Side-chain preferences of an antibody Fv against a Beijerinckiaceae aldehyde dehydrogenase

The binder covers a surface of helices, strands and loops in which a cluster of tyrosines lies among acidic side chains, arginines and small hydrophobic patches. This surface belongs to an aldehyde dehydrogenase from Beijerinckiaceae, of which the sequence below may be one domain.

Target: MAEKRVVDEGNQDDMGRILGYYVYADTEIWFEDDKVSRKDGPAVITPDGVERYYVNGKEITVEVRDFFAEHRWNPKKALSTPEKVAAFQEKFCK

Starting Fv: VH: QVQLQESGAEVMKPGASVKISCKATGYTFTDNFMEWMKQRPGGGLEYIGEILTNLGVAYYNEKFKGKATFTADTSSNTAYMQLSSLTSEDSAVYYCARRYRKDAYWGQGTTLTVSS VL: DIELTQSPATLSVTPGDSVSLSCRASQSVGKSLHWYQQKSHEPPRLLIKYTSNLASGIPSRFSGSGSGTDFTLSINSVETEDFGMYFCGQTLRFPITFGGGTKLEIK

The predicted pose of the binder on its target:
Amino acid sequence: MAEKRVVDEGNQDDMGRILGYYVYADTEIWFEDDKVSRKDGPAVITPDGVERYYVNGKEITVEVRDFFAEHRWNPKKALSTPEKVAAFQEKFCK
Amino acid sequence: QVQLQESGAEVMKPGASVKISCKATGYTFTDNFMEWMKQRPGGGLEYIGEILTNLGVAYYNEKFKGKATFTADTSSNTAYMQLSSLTSEDSAVYYCARRYRKDAYWGQGTTLTVSS
Amino acid sequence: DIELTQSPATLSVTPGDSVSLSCRASQSVGKSLHWYQQKSHEPPRLLIKYTSNLASGIPSRFSGSGSGTDFTLSINSVETEDFGMYFCGQTLRFPITFGGGTKLEIK
């Protein structure tokens, strides 16, 4: 089960080192097995709502957006049902 | 070796537009941040904004919305900043810069002079 | 936007002197305050990241301290190559903002 952490003034340096770039306060990041990872949604959400996808520590945002486009899923609701989540996991989480 | 190479100095008239380029070498564009800064002569640095180059998503400092537009071409590893409706207040050195893990990398700067 | 105020604007010193440069933020930036050096006709160079961590290749005579709103860059025994401009910058909150700079010049 992925655990959400929120970037604040106390952890920003640690989060930036893990991601490889600066992350602003109020960024939400999901972790599983000590890696940036989320299997039922975006793993990084910026304060202005940009969504980035990671599984097992690897960013797959472009691949995921291509997958959503291929299935003609609305990116804002792409993983809104168990069926869509299962398809996502079959494609990216094996 | 990471290197950011900017386009050459520009002299422009008021009201024109200019497009500054920033070509990245020595890393893959998939790390995907390019930041832009402005520095007036003898002055401090101003952050214009940044672009996530693989996503085409740009973040603009409110001060520069409508003035600056960021684009990127991943096939050529080049980021672009267009400045519109130029005035003398736009005369400055412009830097592209990259946040990358533990370090920062800056281009050599592009000097823009806007005069009649 | 978080405003960063640097003081003094100019600091005239002799090589070998030790100096401290101040940066104050209009609201807390935690430890997300960085220091940059800029010599004439060059882009800025990162000196210290996250308040106190020296960047790669930066001499140990540079050090940083502070937290929240009040930060200091210290140079122990200034060398001739240290003269130039020094900027602080914060990255906790968008937009990234910079101080107005302190010029370190030879007396």

All structures and binding outcomes here are computer predictions from a model of the interface, not measurements. Binder residues carry H: or L: for the heavy or light chain, target residues have no prefix, and numbering is sequential along each chain.

Step 1. Isoleucine goes in place of L:Leu92 and leucine in place of L:Phe94, both in CDR-L3. L:Leu92 rests against Glu9, Gln12 and Ala25 and shares a backbone hydrogen bond with Ala25, while L:Phe94 lies against Tyr24. The modelled interface deteriorates sharply, leaving no reliable binding geometry. Branching near the backbone or loss of the aromatic ring could be responsible. The starting design remains the parent, the best design so far.

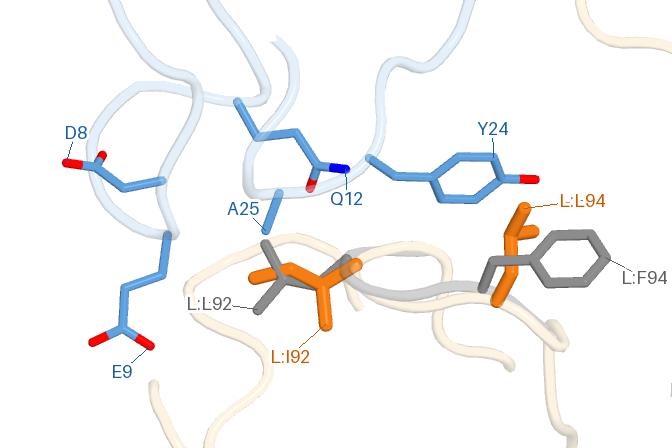
Isoleucine in place of L:Leu92 and leucine in place of L:Phe94, overlaid on the parent's pose, with old side chains gray, new ones orange, and target Glu9, Gln12, Tyr24 and Ala25 blue. The close-ups each come from a single predicted structure, whose polar contacts are dashed; some don't hold up in repeat predictions, and the text doesn't count them.

Step 2. Tryptophan is put in place of L:Phe94 and phenylalanine in place of L:Ile96, which respectively contact and graze Tyr24. The pair is predicted to destabilize the complex greatly. No dependable pose emerges, perhaps because two larger side chains crowd Tyr24.

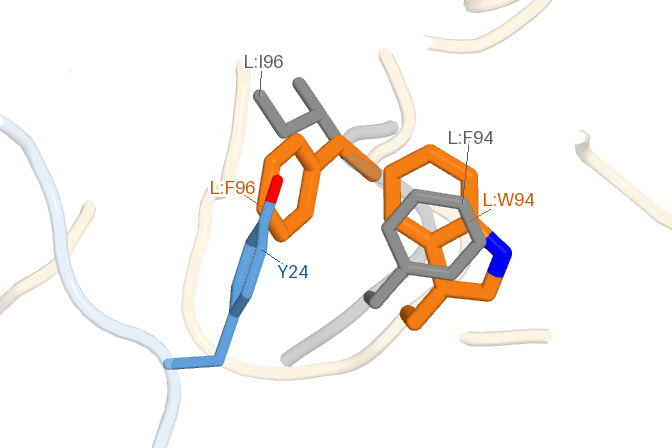
Tryptophan in place of L:Phe94 and phenylalanine in place of L:Ile96, overlaid on the parent's pose beside Tyr24.

Step 3. Asparagine in place of L:Leu92 and valine in place of L:Phe94 alter the residues that cover Ala25 and Tyr24. The modelled interaction gets much weaker, and the binder's placement becomes uncertain. A polar amide and a short branch probably supply too little nonpolar surface for this target loop.

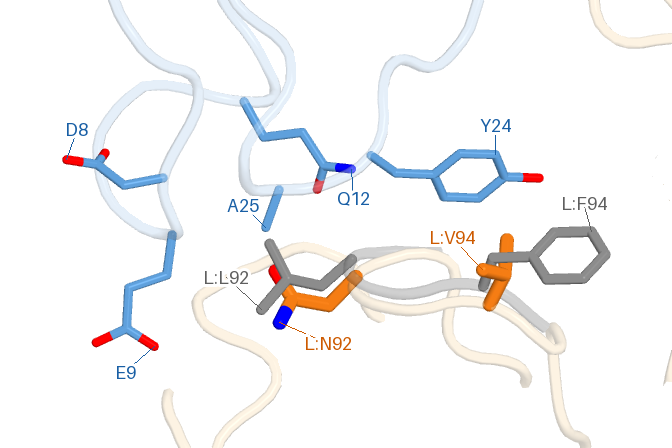
Asparagine in place of L:Leu92 and valine in place of L:Phe94, overlaid on the parent's pose near Tyr24 and Ala25.

Step 4. Leucine goes in place of H:Glu50, which hydrogen-bonds to Tyr24 from CDR-H2, and tyrosine in place of H:Arg101, which touches Gly20 from CDR-H3. The modelled interface deteriorates. H:Tyr101 hydrogen-bonds to Asp13 and lies along Gly16 and Arg17, but H:Leu50 can only pack against Tyr24, and the contacts of L:Tyr50 with Asp13 and H:Leu55 with Arg65 disappear. These losses may outweigh the gains.

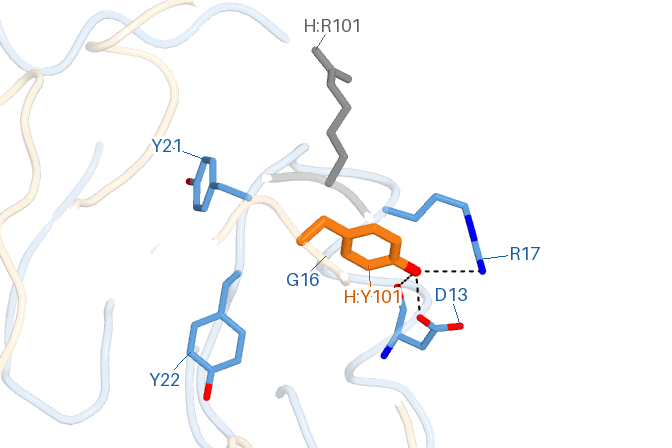
Tyrosine in place of H:Arg101 near Asp13, Gly16 and Arg17, with the parent overlaid on the new pose.

Step 5. Arginine in place of L:Tyr50, the CDR-L2 contact with Asp13, accompanies lysine in place of L:Leu92, beside Glu9. Severe destabilization of the complex is predicted, with no settled pose. Although both new charges complement nearby acids, they apparently cannot substitute for the original packing.

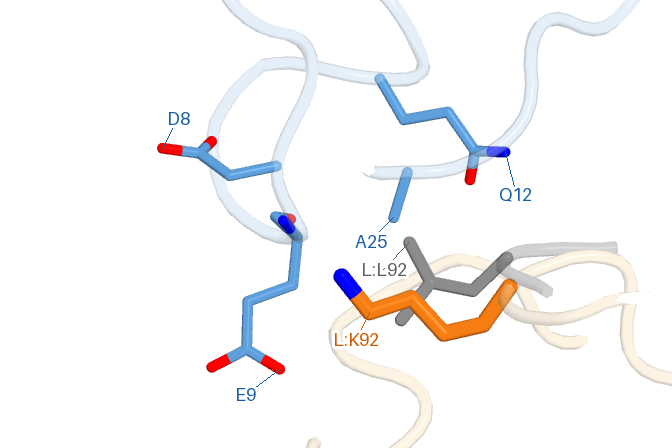
Lysine in place of L:Leu92, overlaid on the parent's pose near Asp8, Glu9, Gln12 and Ala25.

Step 6. Glutamate goes in place of H:Leu55, which leans on Thr61 and Arg65, and tyrosine in place of L:His34, which has no persistent target contact. The modelled interaction gets far weaker. Without a trustworthy pose the cause is unclear, though the larger tyrosine might disturb the binder's own loops.

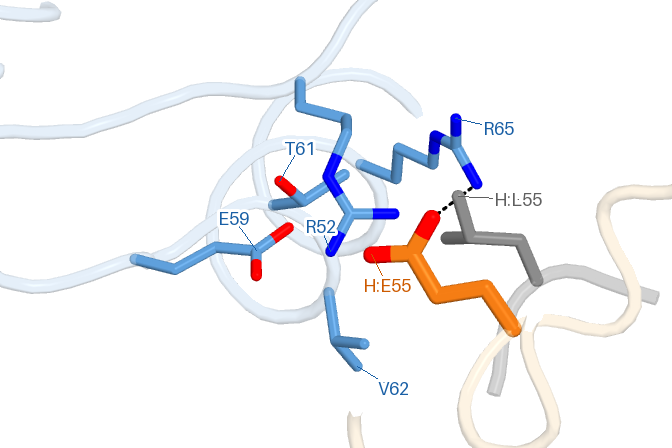
Glutamate in place of H:Leu55, with Thr61, Val62 and Arg65.

Step 7. In CDR-L1, histidines stand in place of L:Ser28, which hydrogen-bonds to Glu9, and L:Lys31, which brushes it. This is predicted to destabilize the complex. Neither histidine holds a target contact, and H:Leu55 loses Arg65. Glu9 seems better served by a small hydroxyl with a positive charge nearby.

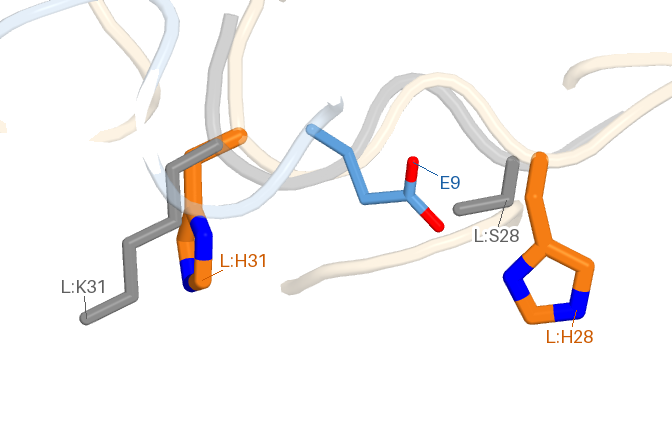
Histidines in place of L:Ser28 and L:Lys31, with Glu9.

Step 8. Glutamate in place of H:Leu55 now accompanies phenylalanine in place of L:Thr91, which touches Tyr22 and hydrogen-bonds through its backbone to Gln12. The modelled interface is about as good as before, and the parent is kept. H:Glu55 forms a salt bridge with Arg65, and L:Phe91 preserves both threonine contacts. Tolerance of the glutamate here points to L:Tyr34 as the likelier problem in step 6.

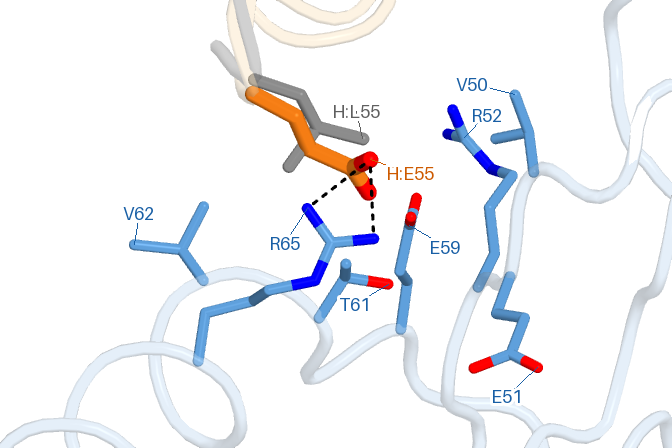
Glutamate in place of H:Leu55, with Glu59, Thr61 and Arg65.

Step 9. Isoleucine goes in place of H:Phe33, which skims Tyr21, Tyr22 and Arg52 from CDR-H1, and glutamine in place of H:Arg101, against Gly20. The modelled interface improves, and this variant becomes the parent. H:Ile33 settles against Tyr21, and H:Arg99 gains Tyr24. H:Gln101 hydrogen-bonds to the side chain and backbone of Asp13, contacts Gly16, Arg17, Gly20 and Tyr21, and shares a backbone hydrogen bond with Gly20. A neutral amide plausibly fits beside Arg17 better than another positive charge, although either mutation may contribute.

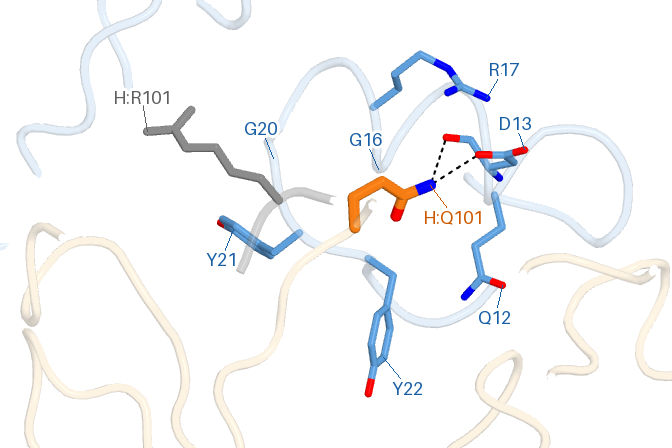
Glutamine in place of H:Arg101, with Asp13, Gly16, Arg17, Gly20 and Tyr21.

Step 10. Serine is put in place of H:Tyr59, now only lightly touching Asp48, and tyrosine in place of L:Phe94, against Tyr24. Predicted stability is essentially unchanged, so neither is carried forward. H:Ser59 hydrogen-bonds to Asp48 and L:Tyr94 stays against Tyr24, suggesting that either six-membered ring can serve there.

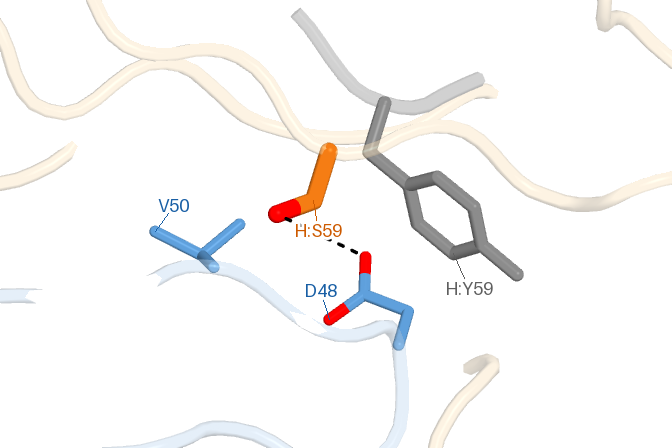
Serine in place of H:Tyr59, with Asp48 and Val50.

Step 11. Lysine goes in place of H:Gln101, the partner of Asp13, and isoleucine in place of L:Leu92, against Glu9 and Ala25. The modelled interaction gets weaker. L:Ile92 keeps the leucine's contacts, whereas H:Lys101 makes no lasting contact and H:Arg99 loses Tyr21 and Tyr24. The lysine, possibly repelled by Arg17, is the likelier cause.

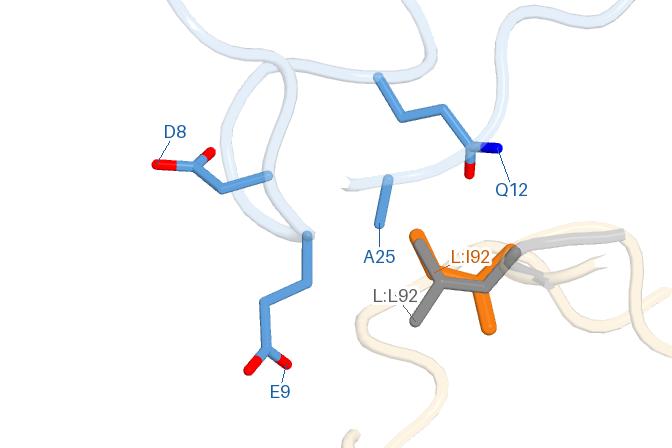
Isoleucine in place of L:Leu92, with Glu9, Gln12 and Ala25.

Step 12. Asparagine in place of H:Asp31, which lies near the like-charged Glu59, is paired with tyrosine in place of L:Leu92, on Glu9 and Ala25. Together they are predicted to destabilize the complex. H:Asn31 does not engage the target, while L:Tyr92 retains the old contacts and adds a backbone hydrogen bond to Gln12. The contacts do not explain the decline.

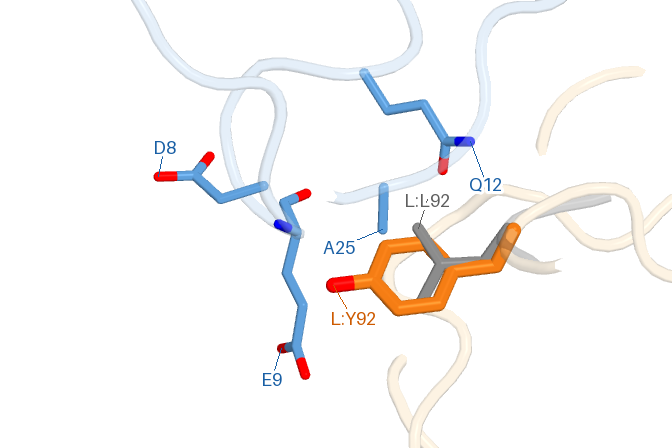
Tyrosine in place of L:Leu92, with Glu9, Gln12 and Ala25.

Step 13. Methionine goes in place of H:Leu52, in marginal contact with Val50 and Arg52, and asparagine in place of L:Arg93, which forms a salt bridge with Asp26. The modelled interface deteriorates severely, and the binder cannot be placed with confidence. Loss of the charge pair is a plausible cause, although the methionine cannot be excluded.

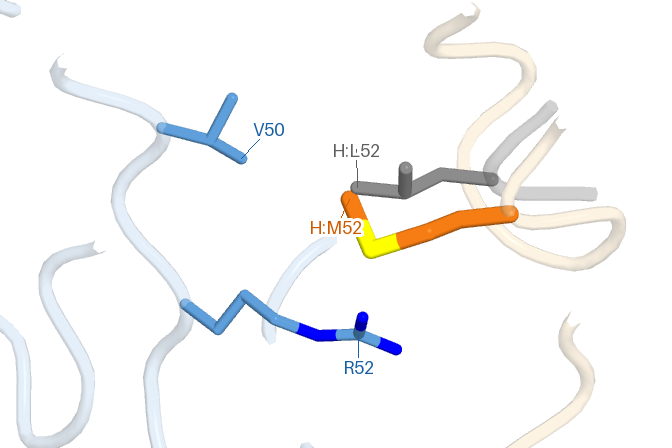
Methionine in place of H:Leu52, overlaid on the parent's pose beside Val50 and Arg52.

Step 14. Asparagine is put in place of H:Leu55, against Thr61, and alanine in place of L:Leu92, against Glu9 and Ala25. A much weaker modelled interaction follows, without a well-defined pose. Removing both leucines probably strips nonpolar packing from two separate parts of the site.

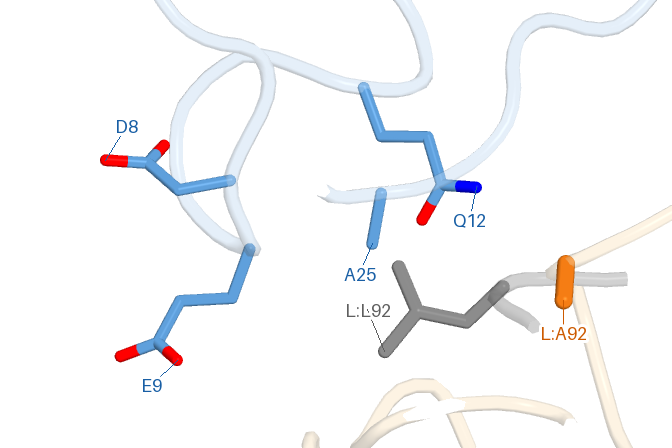
Alanine in place of L:Leu92, with Glu9, Gln12 and Ala25.

Step 15. Arginines go in place of H:Gln101, bonded to Asp13, and H:Ala104, which makes no regular target contact. The modelled interface deteriorates. H:Arg101 again touches only Gly20, H:Arg104 finds no partner, and H:Arg99 loses its packing with Tyr24, although H:Lys102 gains a salt bridge to Asp13. This supports a role for the glutamine in step 9 without fully isolating it.

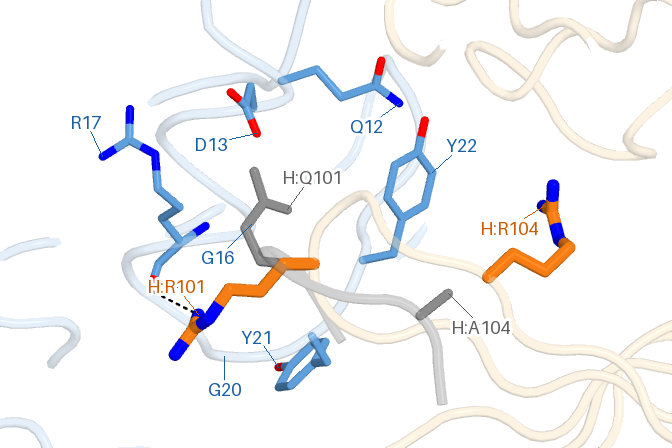
Arginines in place of H:Gln101 and H:Ala104, with Asp13, Arg17 and Gly20.

Step 16. Tyrosine goes in place of H:Leu52, which just reaches Val50 and Arg52, and alanine in place of L:Thr51, which has no sustained target contact. The modelled interaction gets stronger, and both mutations are kept. H:Tyr52 packs against Val50, while L:Ala51 remains unengaged. The larger ring probably fills space over the target strand, though an indirect effect of the alanine is possible.

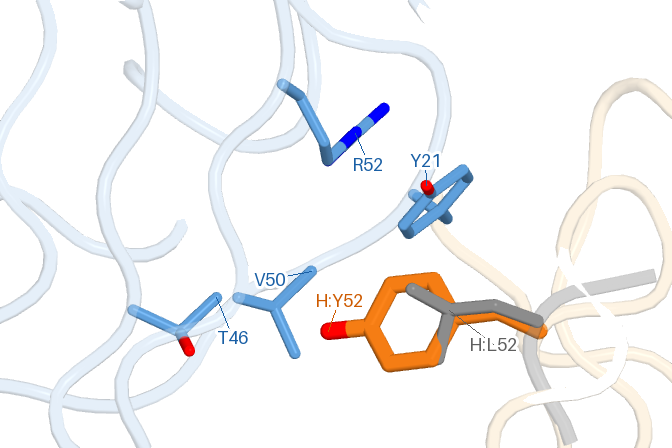
Tyrosine in place of H:Leu52, with Tyr21, Thr46, Val50 and Arg52.

The best design overall comes from step 16 and differs from the start by H:Ile33, H:Tyr52, H:Gln101 and L:Ala51. Its modelled interface is greatly improved over the starting one and is predicted with confidence.

Final Fv: VH: QVQLQESGAEVMKPGASVKISCKATGYTFTDNIMEWMKQRPGGGLEYIGEIYTNLGVAYYNEKFKGKATFTADTSSNTAYMQLSSLTSEDSAVYYCARRYQKDAYWGQGTTLTVSS VL: DIELTQSPATLSVTPGDSVSLSCRASQSVGKSLHWYQQKSHEPPRLLIKYASNLASGIPSRFSGSGSGTDFTLSINSVETEDFGMYFCGQTLRFPITFGGGTKLEIK

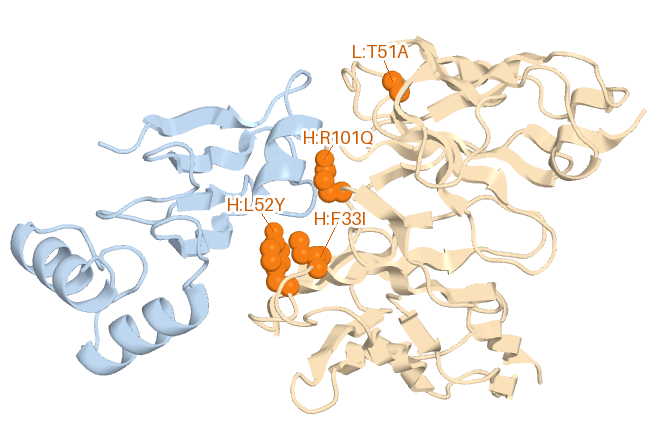
The final complex, with the target pale blue, the binder pale orange and the side chains that differ from the start as orange spheres.

The predictions favor a binder that surrounds Tyr21, Tyr22 and Tyr24. Packing comes from H:Ile33, H:Arg99 and phenylalanine or tyrosine at L:94, and hydrogen bonds from H:Glu35, H:Glu50 and H:Arg99. The helix bearing Asp13 and Arg17 appears to suit a neutral hydrogen-bonding side chain at H:101, preferably glutamine, and Val50 an aromatic ring at H:52. On the light chain, the favored arrangement keeps L:Leu92 against Glu9 and Ala25, L:Arg93 paired with Asp26, and the small hydroxyls of L:Ser28 and L:Ser32 bonded to Glu9 and Gln12.

Because every mutation comes with a partner, the cautions are inferences. The predictions argue against positive charge at H:101, replacing L:Leu92, aliphatic residues at L:94, extra bulk at L:34 or at L:94 and L:96 together, and removing the polar contacts of H:Glu50, L:Ser28 or L:Arg93. An added salt bridge or hydrogen bond does not by itself ensure stronger predicted binding.